User: The target is a bacterial adenylyl-sulfate kinase.
Target sequence: MNVKSTNISWHRALVDREMREKLLGQNGILIWFTGLSGSGKSTIASELEMRLYNMGRLTYLLDGDNVRHGLNSNLGFTKEDRIENIRRTAEVCKLFVDSGIITISTFISPFKDDRDKVRKLLGKDFVEVYVDCPLEVCESRDPKGIYKKARNGEIKDFTGVDSPYEVPDNPEIVVSTNLDTVQQCVNKILDFLSCKVQE
Starting nanobody, numbered sequentially: EVQLVESGGGTVQPGGSLRLSCEVSGTNFDYNAYGWDRQAPGKQRELVATITISGTTKYADSVKGRFAISRDKDKNTVYLEMNNLKPEDTAVYYCDVRKIGFRGFGSSESWGQGTQVTVSS

In silico complex, binder last:
Amino acid sequence: MNVKSTNISWHRALVDREMREKLLGQNGILIWFTGLSGSGKSTIASELEMRLYNMGRLTYLLDGDNVRHGLNSNLGFTKEDRIENIRRTAEVCKLFVDSGIITISTFISPFKDDRDKVRKLLGKDFVEVYVDCPLEVCESRDPKGIYKKARNGEIKDFTGVDSPYEVPDNPEIVVSTNLDTVQQCVNKILDFLSCKVQE
Amino acid sequence: EVQLVESGGGTVQPGGSLRLSCEVSGTNFDYNAYGWDRQAPGKQRELVATITISGTTKYADSVKGRFAISRDKDKNTVYLEMNNLKPEDTAVYYCDVRKIGFRGFGSSESWGQGTQVTVSS
């Protein structure tokens, strides 16, 4: 990653991440949801956010479509713009995590290379949640009619129809929305996030 | 404030059965992991059984196959079914609740006053 600006230097603040996390009583982490459109990513992420909120945790959910209404409003859907969308969003996630915020992201993010860049950036703070739902189930749900539009040719390069989805090799968590309820999926994620069980 | 009330202890002969109950209040029942610990006279407190938020159970080797932990959301109650009881199971049994902690922050553990289980012939 090349820094375009010149005459800039990295400054270290007196208040560091450990101090912020102690102040908040929580650790920052990035929970990155990946999966097909219609797989249930946003539903599970929203329920997870609500559960964490009810537990007194500070969270922030970054939805792939929502960021395009502001932060990424200058980006389209070219390959270059798609890569920049993920890169920029990952840098924002890093800042939120460094602030001690439990950060949740819902991006299809179909390509391993793009997710691996986020993983490299966040390191041990990156939790990949693969939302496993067969294409045919996602398509049968089609709540927004978007698969129908893709099959009709109204949308090109649609993930799962005429563009590939690369299943993660080693996600930290897999949830199966065709097999389990939303609550069961959220509970599995919460089990993973619990640091505990110290005796 | 989380409150835990254990009940169901008593005296039983070897090979007998008991069901311990733990009523939980002051927290959202579904948001916690639960467990049962025990402490025999002159012994260290030991973890007997746990049930996670997702319902996964784990048991100490000494009770595996004889004890079963479960929960009932409608009654806000955690249970320990104890079968084929042995004299070495004699102890005070404590219900515990663990709130979710992330990497050690925000973790908490609470437990009740305990209920006595005595296995004697």
All structures and binding effects here are computational predictions, with no experimental measurements behind them.

In the first trial, does Thr52Lys with Ser54Tyr weaken or strengthen the nanobody's association with the target?

Model: The pair is predicted to weaken it. Both mutations enlarge small polar residues in CDR2, and one adds a positive charge. Neither the starting design nor the variant docks convincingly, so contacts cannot explain the loss. The starting design remains the baseline.

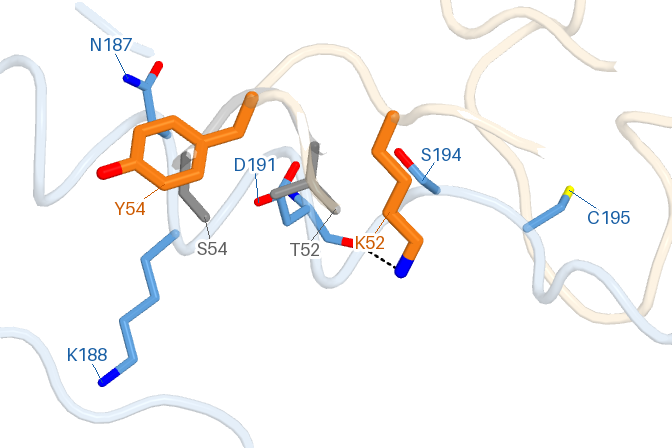
Thr52Lys and Ser54Tyr near target Asn187, Asp191 and Ser194, with old side chains gray, new ones orange and target residues blue. Dashes in these pictures mark polar contacts in a single prediction; the discussion ignores those that don't recur across predictions.

User: Would a variant with Ile53His and Arg103Ser outcompete the baseline?

Model: No, it is predicted to lose. It makes a hydrophobic CDR2 position more polar and removes a charge from CDR3. With the pose still uncertain, neither mutation can be singled out, and both are dropped.

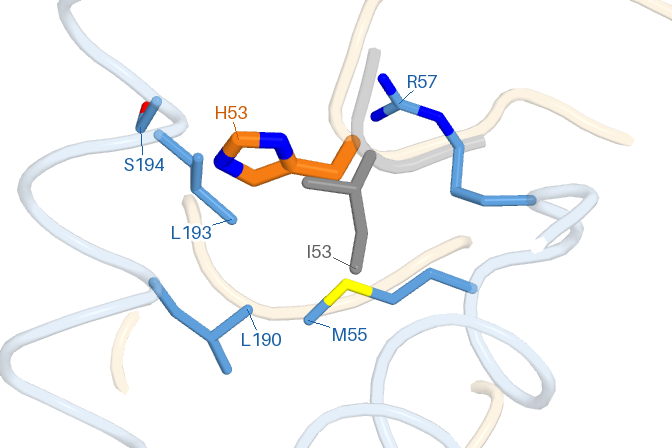
Ile53His near target Met55, Leu190 and Leu193, with the old binder overlaid on the new pose.

User: What is the expected effect of Arg103Leu on binding?

Model: Essentially none is expected. Trading this CDR3 charge for a hydrophobic side chain still yields no reliable pose, so Arg103 stays.

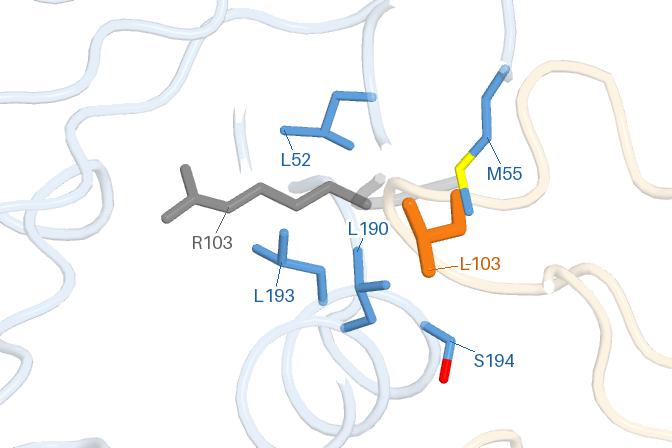
Arg103Leu near target Leu52, Met55 and Leu190, with the old binder overlaid on the new pose.

User: Is the variant with Thr52Ser and Phe105Tyr a poorer binder than the baseline?

Model: Yes, it is predicted to be poorer. CDR2 loses a methyl group and CDR3 gains a hydroxyl, but there are no dependable contacts to show why that matters. Neither is kept.

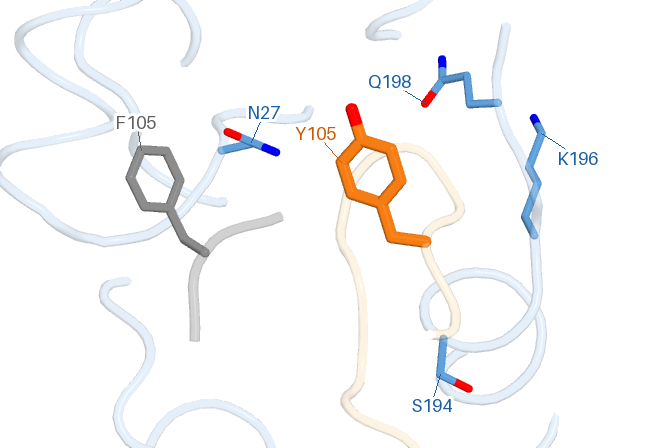
Phe105Tyr near target Asn27, Ser194 and Lys196, with the old binder overlaid on the new pose.

User: Does Gly104Lys weaken or strengthen the association?

Model: It strengthens the predicted association and becomes the baseline. A credible pose now appears, with the backbone of Lys104 in CDR3 hydrogen bonding to the target's Asn27. That bond does not use the lysine's charge, so the benefit may come from replacing a flexible glycine and restricting the loop's shape.

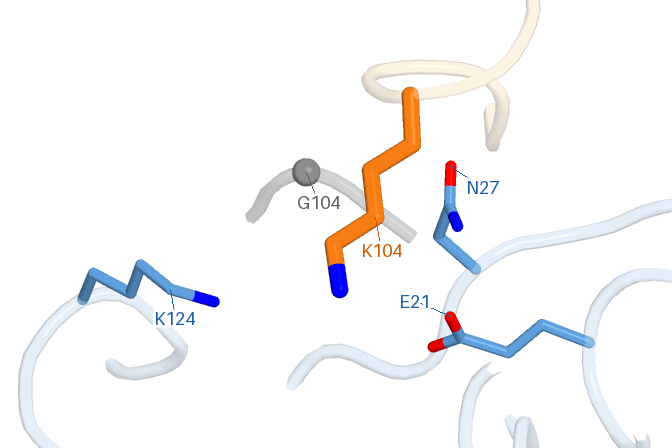
Gly104Lys near target Glu21, Asn27 and Lys124, with the old binder overlaid on the new pose.

User: Would adding Arg98Leu and Ile100Phe outcompete this baseline?

Model: No, the variant is predicted to lose by a wide margin. In the baseline's CDR3, Arg98 only grazes target Ser194, but Ile100 nestles against target Leu52, Met55, Leu190, Leu193 and Ser194, with a backbone hydrogen bond to Arg57. The variant has no settled pose. A rigid ring may fit that largely hydrophobic patch poorly, though Leu98 could also be responsible. Both are discarded.

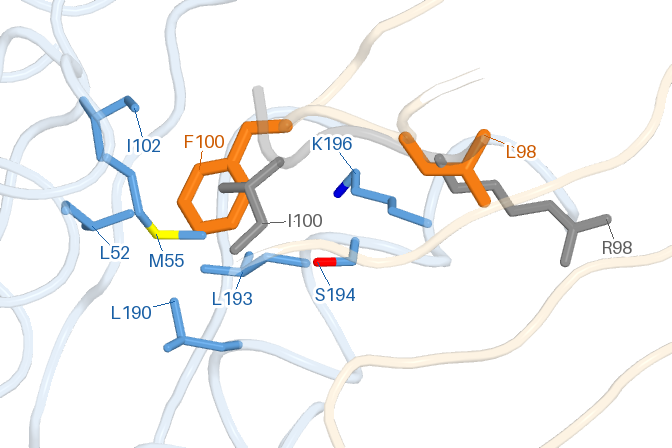
Arg98Leu and Ile100Phe near target Leu52, Met55, Leu190 and Leu193.

User: What should I expect from Ile53Ala with Phe102Tyr?

Model: Expect much weaker binding. Ile53 in CDR2 rests on target Leu190 and hydrogen bonds through its backbone to Asp191, while Phe102 in CDR3 lies against target Gly25 and Arg57. The variant loses its defined pose. Alanine may be too small to cover Leu190, but this trial cannot separate the two mutations. The baseline stands.

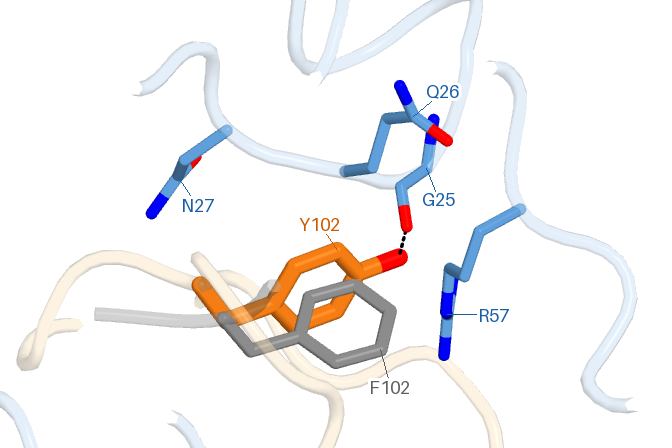
Phe102Tyr near target Gly25, Gln26, Asn27 and Arg57.

User: Is the variant with Gly101Thr and Phe105Ala a poorer binder?

Model: Yes, the prediction is poorer, so neither CDR3 mutation is kept. Gly101 forms a backbone-to-backbone hydrogen bond with target Asn27, and Phe105 leans on target Glu21 and Lys22. The variant cannot be placed reliably. Branched threonine might disturb the backbone geometry, or the missing ring might cost packing.

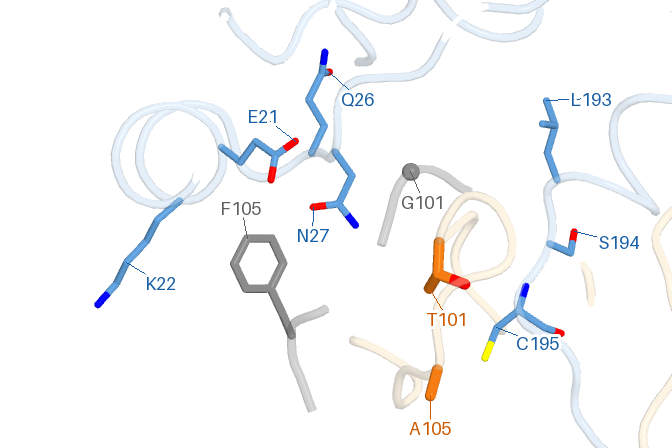
Gly101Thr and Phe105Ala near target Glu21, Lys22 and Asn27.

User: Does Ile53Thr with Ser107Ala weaken or strengthen the association?

Model: It weakens it greatly in the prediction, and the baseline holds. Ser107 in CDR3 has no lasting target contact to lose, whereas Ile53 covers target Leu190. The pose again becomes uncertain, which suggests, without isolating the cause, that a smaller, more polar residue at 53 suits that leucine badly.

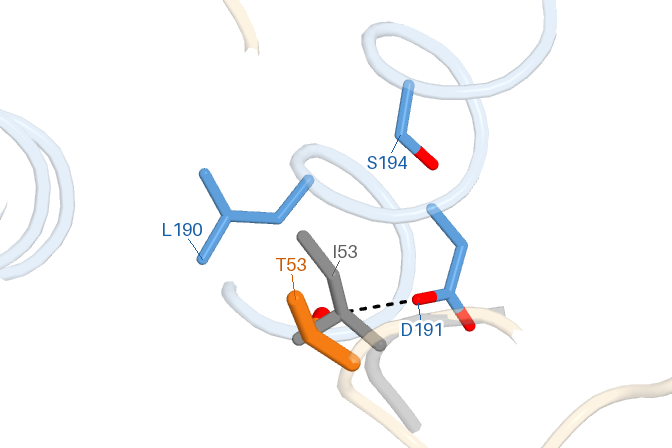
Ile53Thr near target Leu190, Asp191 and Ser194.

User: Would Ile53Phe with Phe102Tyr outcompete the baseline?

Model: Yes, it is predicted to, and both mutations enter the baseline. Phe53 keeps isoleucine's contacts with target Leu190 and Asp191, extends the packing to Met55, Asn187 and Asp191, and adds a backbone hydrogen bond to Asn187. As the pose shifts, Tyr102 packs against target Glu21, Lys22, Gly25 and Gln26, leaving Arg57. Tyr31 in CDR1 moves from target Asn54 and Met55 to Arg51.

The earlier variant with Ala53 and Tyr102 differs only at position 53, so phenylalanine clearly does better than alanine there, probably by burying more hydrophobic surface.

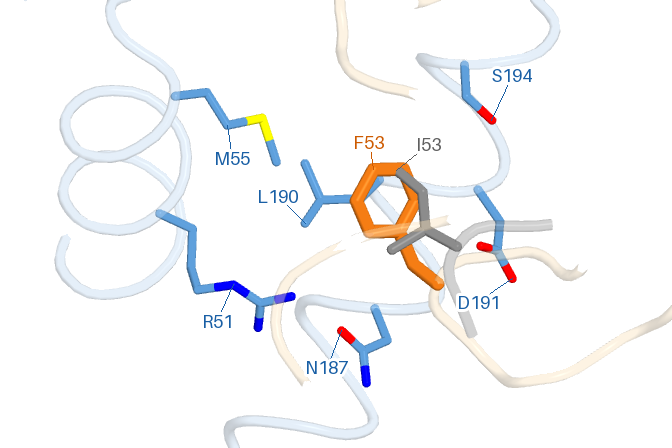
Ile53Phe near target Met55, Asn187, Leu190 and Asp191.

User: What is the expected effect of Gly101Val with Phe105Arg?

Model: They are expected to diminish binding and are not kept. Gly101 now only brushes target Gly25, Asn27 and Arg57, and in a shifted pose valine merely brushes Asn27 and Leu193. Phe105 packs against target Ser194, while Arg105 just reaches Glu199. Some packing thus seems to be lost with little in return.

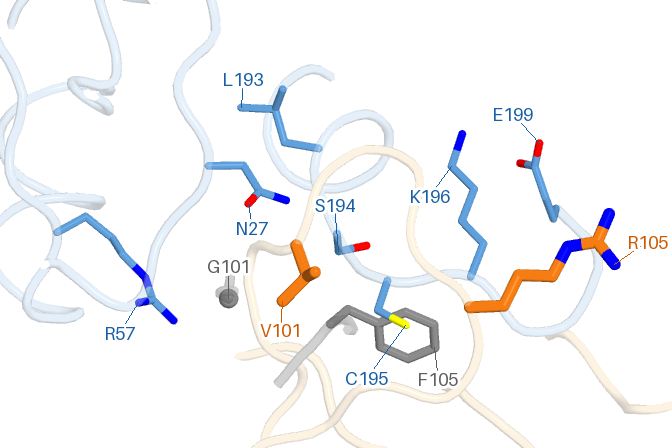
Gly101Val and Phe105Arg near target Asn27, Leu193, Ser194 and Glu199.

User: Is the variant with Arg98Asn and Phe105Arg a poorer binder than the baseline?

Model: No, it is predicted to be a better one, and it becomes the baseline. Arg98 has no stable contact, whereas Asn98 packs against target Met55 and hydrogen bonds through its backbone to Arg57. A shorter, neutral residue may sit more easily beside that positive charge. Arg105 gives up the Ser194 contact and finds no steady partner.

The pose also moves. Framework Leu47 meets target Cys195 and Val197, and framework Asp61 meets Glu199, while Ile100 leaves target Leu52 and Ser194. The contacts point toward Asn98, but it is not tested alone.

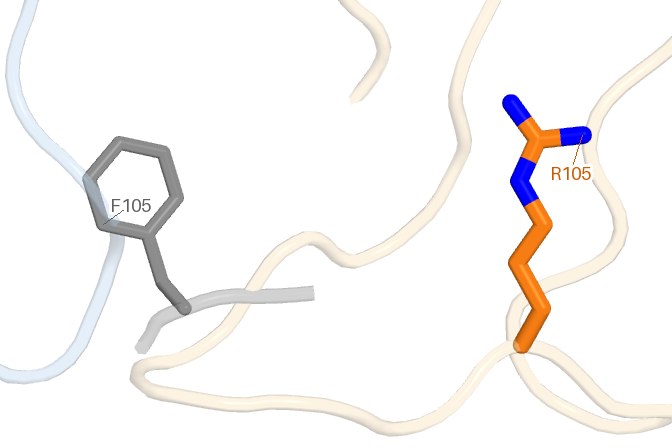
Phe105Arg, with the old binder overlaid on the new pose and no target residue close enough to draw.

User: Does Tyr102Phe weaken or strengthen the association?

Model: It is predicted to weaken it, so Tyr102 stays. The tyrosine packs against target Asn27 and hydrogen bonds to it through the backbone. Phenylalanine retains the packing and reaches the target's Ile102, but the bond disappears, as do the Leu47 and Asp61 framework contacts in the shifted pose. Only a hydroxyl is removed, and it does not make that bond, so its influence may be indirect, through the ring's placement.

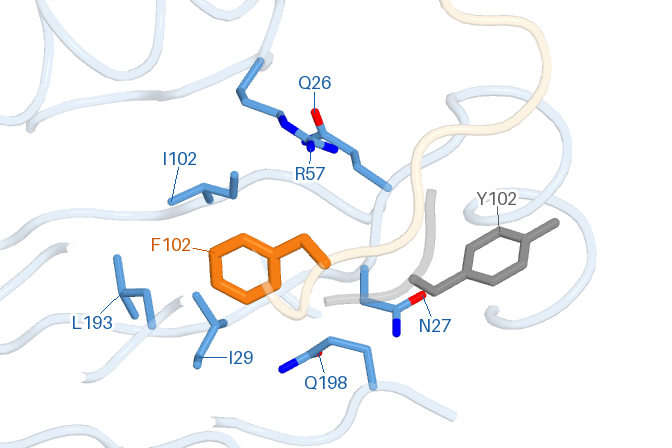
Tyr102Phe near target Gln26, Asn27 and Ile102.

User: Would Gly101Val with Tyr102Phe outcompete the baseline?

Model: No, it would be expected to lose, and the baseline is unchanged. Unlike the lightly touching glycine, Val101 packs against target Leu193 and Ser194. Phe102 moves from target Asn27 to Leu52 and Arg57, both mutated residues form backbone hydrogen bonds to Arg57, and Tyr31 picks up target Gln183. These gains apparently fail to offset losing Asn27 and the Leu47 and Asp61 framework contacts.

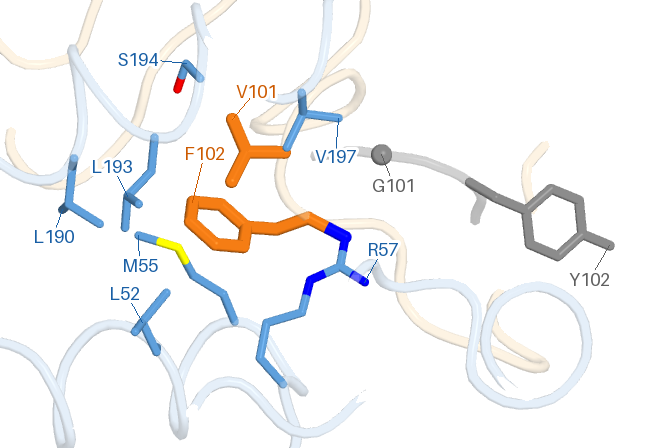
Gly101Val and Tyr102Phe near target Leu52, Arg57 and Leu193, with the old binder overlaid on the new pose.

User: What should I expect from Ile100Thr?

Model: Expect a large loss of binding, so Ile100 is retained. Isoleucine packs against target Arg57 and Leu193. Threonine replaces that packing with a hydrogen bond to Arg57, and the shifted pose loses the Leu47 and Asp61 contacts. This single mutation suggests that one polar bond is a poor substitute for hydrophobic bulk here.

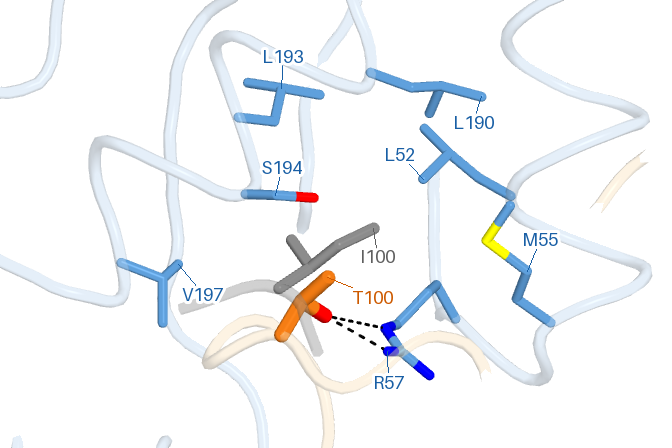
Ile100Thr near target Arg57, Leu190 and Leu193.

User: Is the variant combining Ile100Thr and Tyr102Phe a poorer binder?

Model: Yes, it is predicted to be far poorer and is set aside. Thr100 only skims target Ser194 and Gln198. Phe102 leaves target Asn27 for Leu52, Arg57, Leu190 and Leu193, covering the surface Ile100 used. The rearrangement costs Tyr31 its backbone hydrogen bond to target Arg51 and Leu47 its packing, so filling the patch from another position does not seem to compensate.

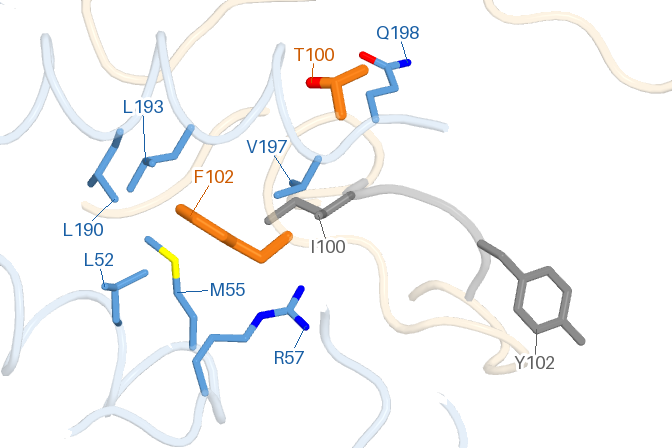
Ile100Thr and Tyr102Phe near target Leu52, Arg57 and Leu193, with the old binder overlaid on the new pose.

User: Does Ile100Phe with Ser108Leu weaken or strengthen the association?

Model: The pair weakens the modelled association and is not adopted. Phe100 keeps target Leu193 and adds Met55 and Ser194, but leaves Arg57. In CDR3, Ser108 lightly touches target Met55 and Gly56, while leucine makes no consistent contact. Tyr31 gains target Gln183, but Leu47 and Asp61 disengage. The ring may need a different pose, though Leu108 could contribute too.

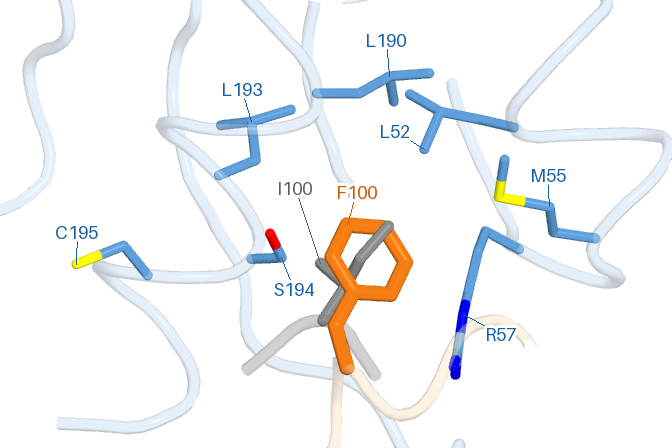
Ile100Phe near target Met55, Arg57, Leu193 and Ser194.

User: Would Tyr31Lys with Ser108Tyr outcompete the baseline?

Model: No, it is predicted to lose heavily, so both are dropped. Tyr31 hydrogen bonds through its backbone to target Arg51, and Ser108 sits at the edge of target Met55 and Gly56. The variant has no trustworthy pose. Lysine might be repelled by Arg51, or tyrosine might crowd position 108.

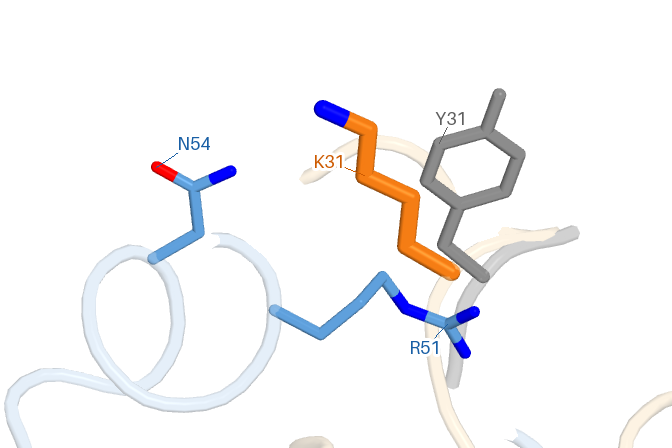
Tyr31Lys near target Arg51 and Asn54, with the variant overlaid on the earlier design's pose.

User: Which design is best overall, and what does this target want?

Model: The best carries Ile53Phe, Arg98Asn, Phe102Tyr, Gly104Lys and Phe105Arg. It is predicted to bind far better than the start, with moderate confidence in its interface.
Final sequence: EVQLVESGGGTVQPGGSLRLSCEVSGTNFDYNAYGWDRQAPGKQRELVATITFSGTTKYADSVKGRFAISRDKDKNTVYLEMNNLKPEDTAVYYCDVNKIGYRKRGSSESWGQGTQVTVSS

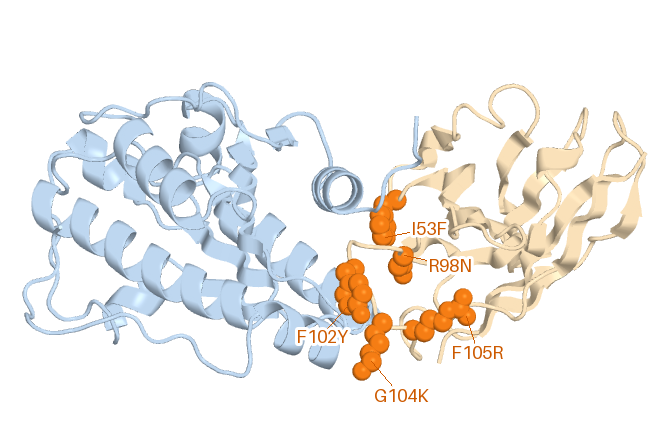
The final complex, with the target pale blue, the binder pale orange and side chains differing from the start as orange spheres.

The predictions favor hydrophobic cover for the target's helical patch around Met55, Leu190 and Leu193, from a large aromatic at binder position 53 and isoleucine at 100. They also favor tyrosine at 102 against target Asn27. Neutral Asn98 beside target Met55 and Arg57 fits well, though its individual effect is unresolved, and lysine does better than glycine at 104, perhaps by shaping CDR3.

Hydrogen bonds surround this core, from the binder's Tyr31 to Arg51, Phe53 to Asn187 and Asp191, Ser54 to Asp191, Asn98 to Arg57, Lys99 to Cys195 and Tyr102 to Asn27. Most use only the binder's backbone, so loop placement probably matters as much as polar side chains. Framework Leu47 and Asp61 hold the target's tail at Cys195, Val197 and Glu199.

The predictions argue against threonine at 100 and phenylalanine in place of Tyr102. On evidence from paired mutations, they also discourage small or polar residues at 53, a ring at 100, branched residues at 101, lysine at 31 and bulk at 108. New local contacts are disfavored when they come with a shift that pulls the framework off the target's tail.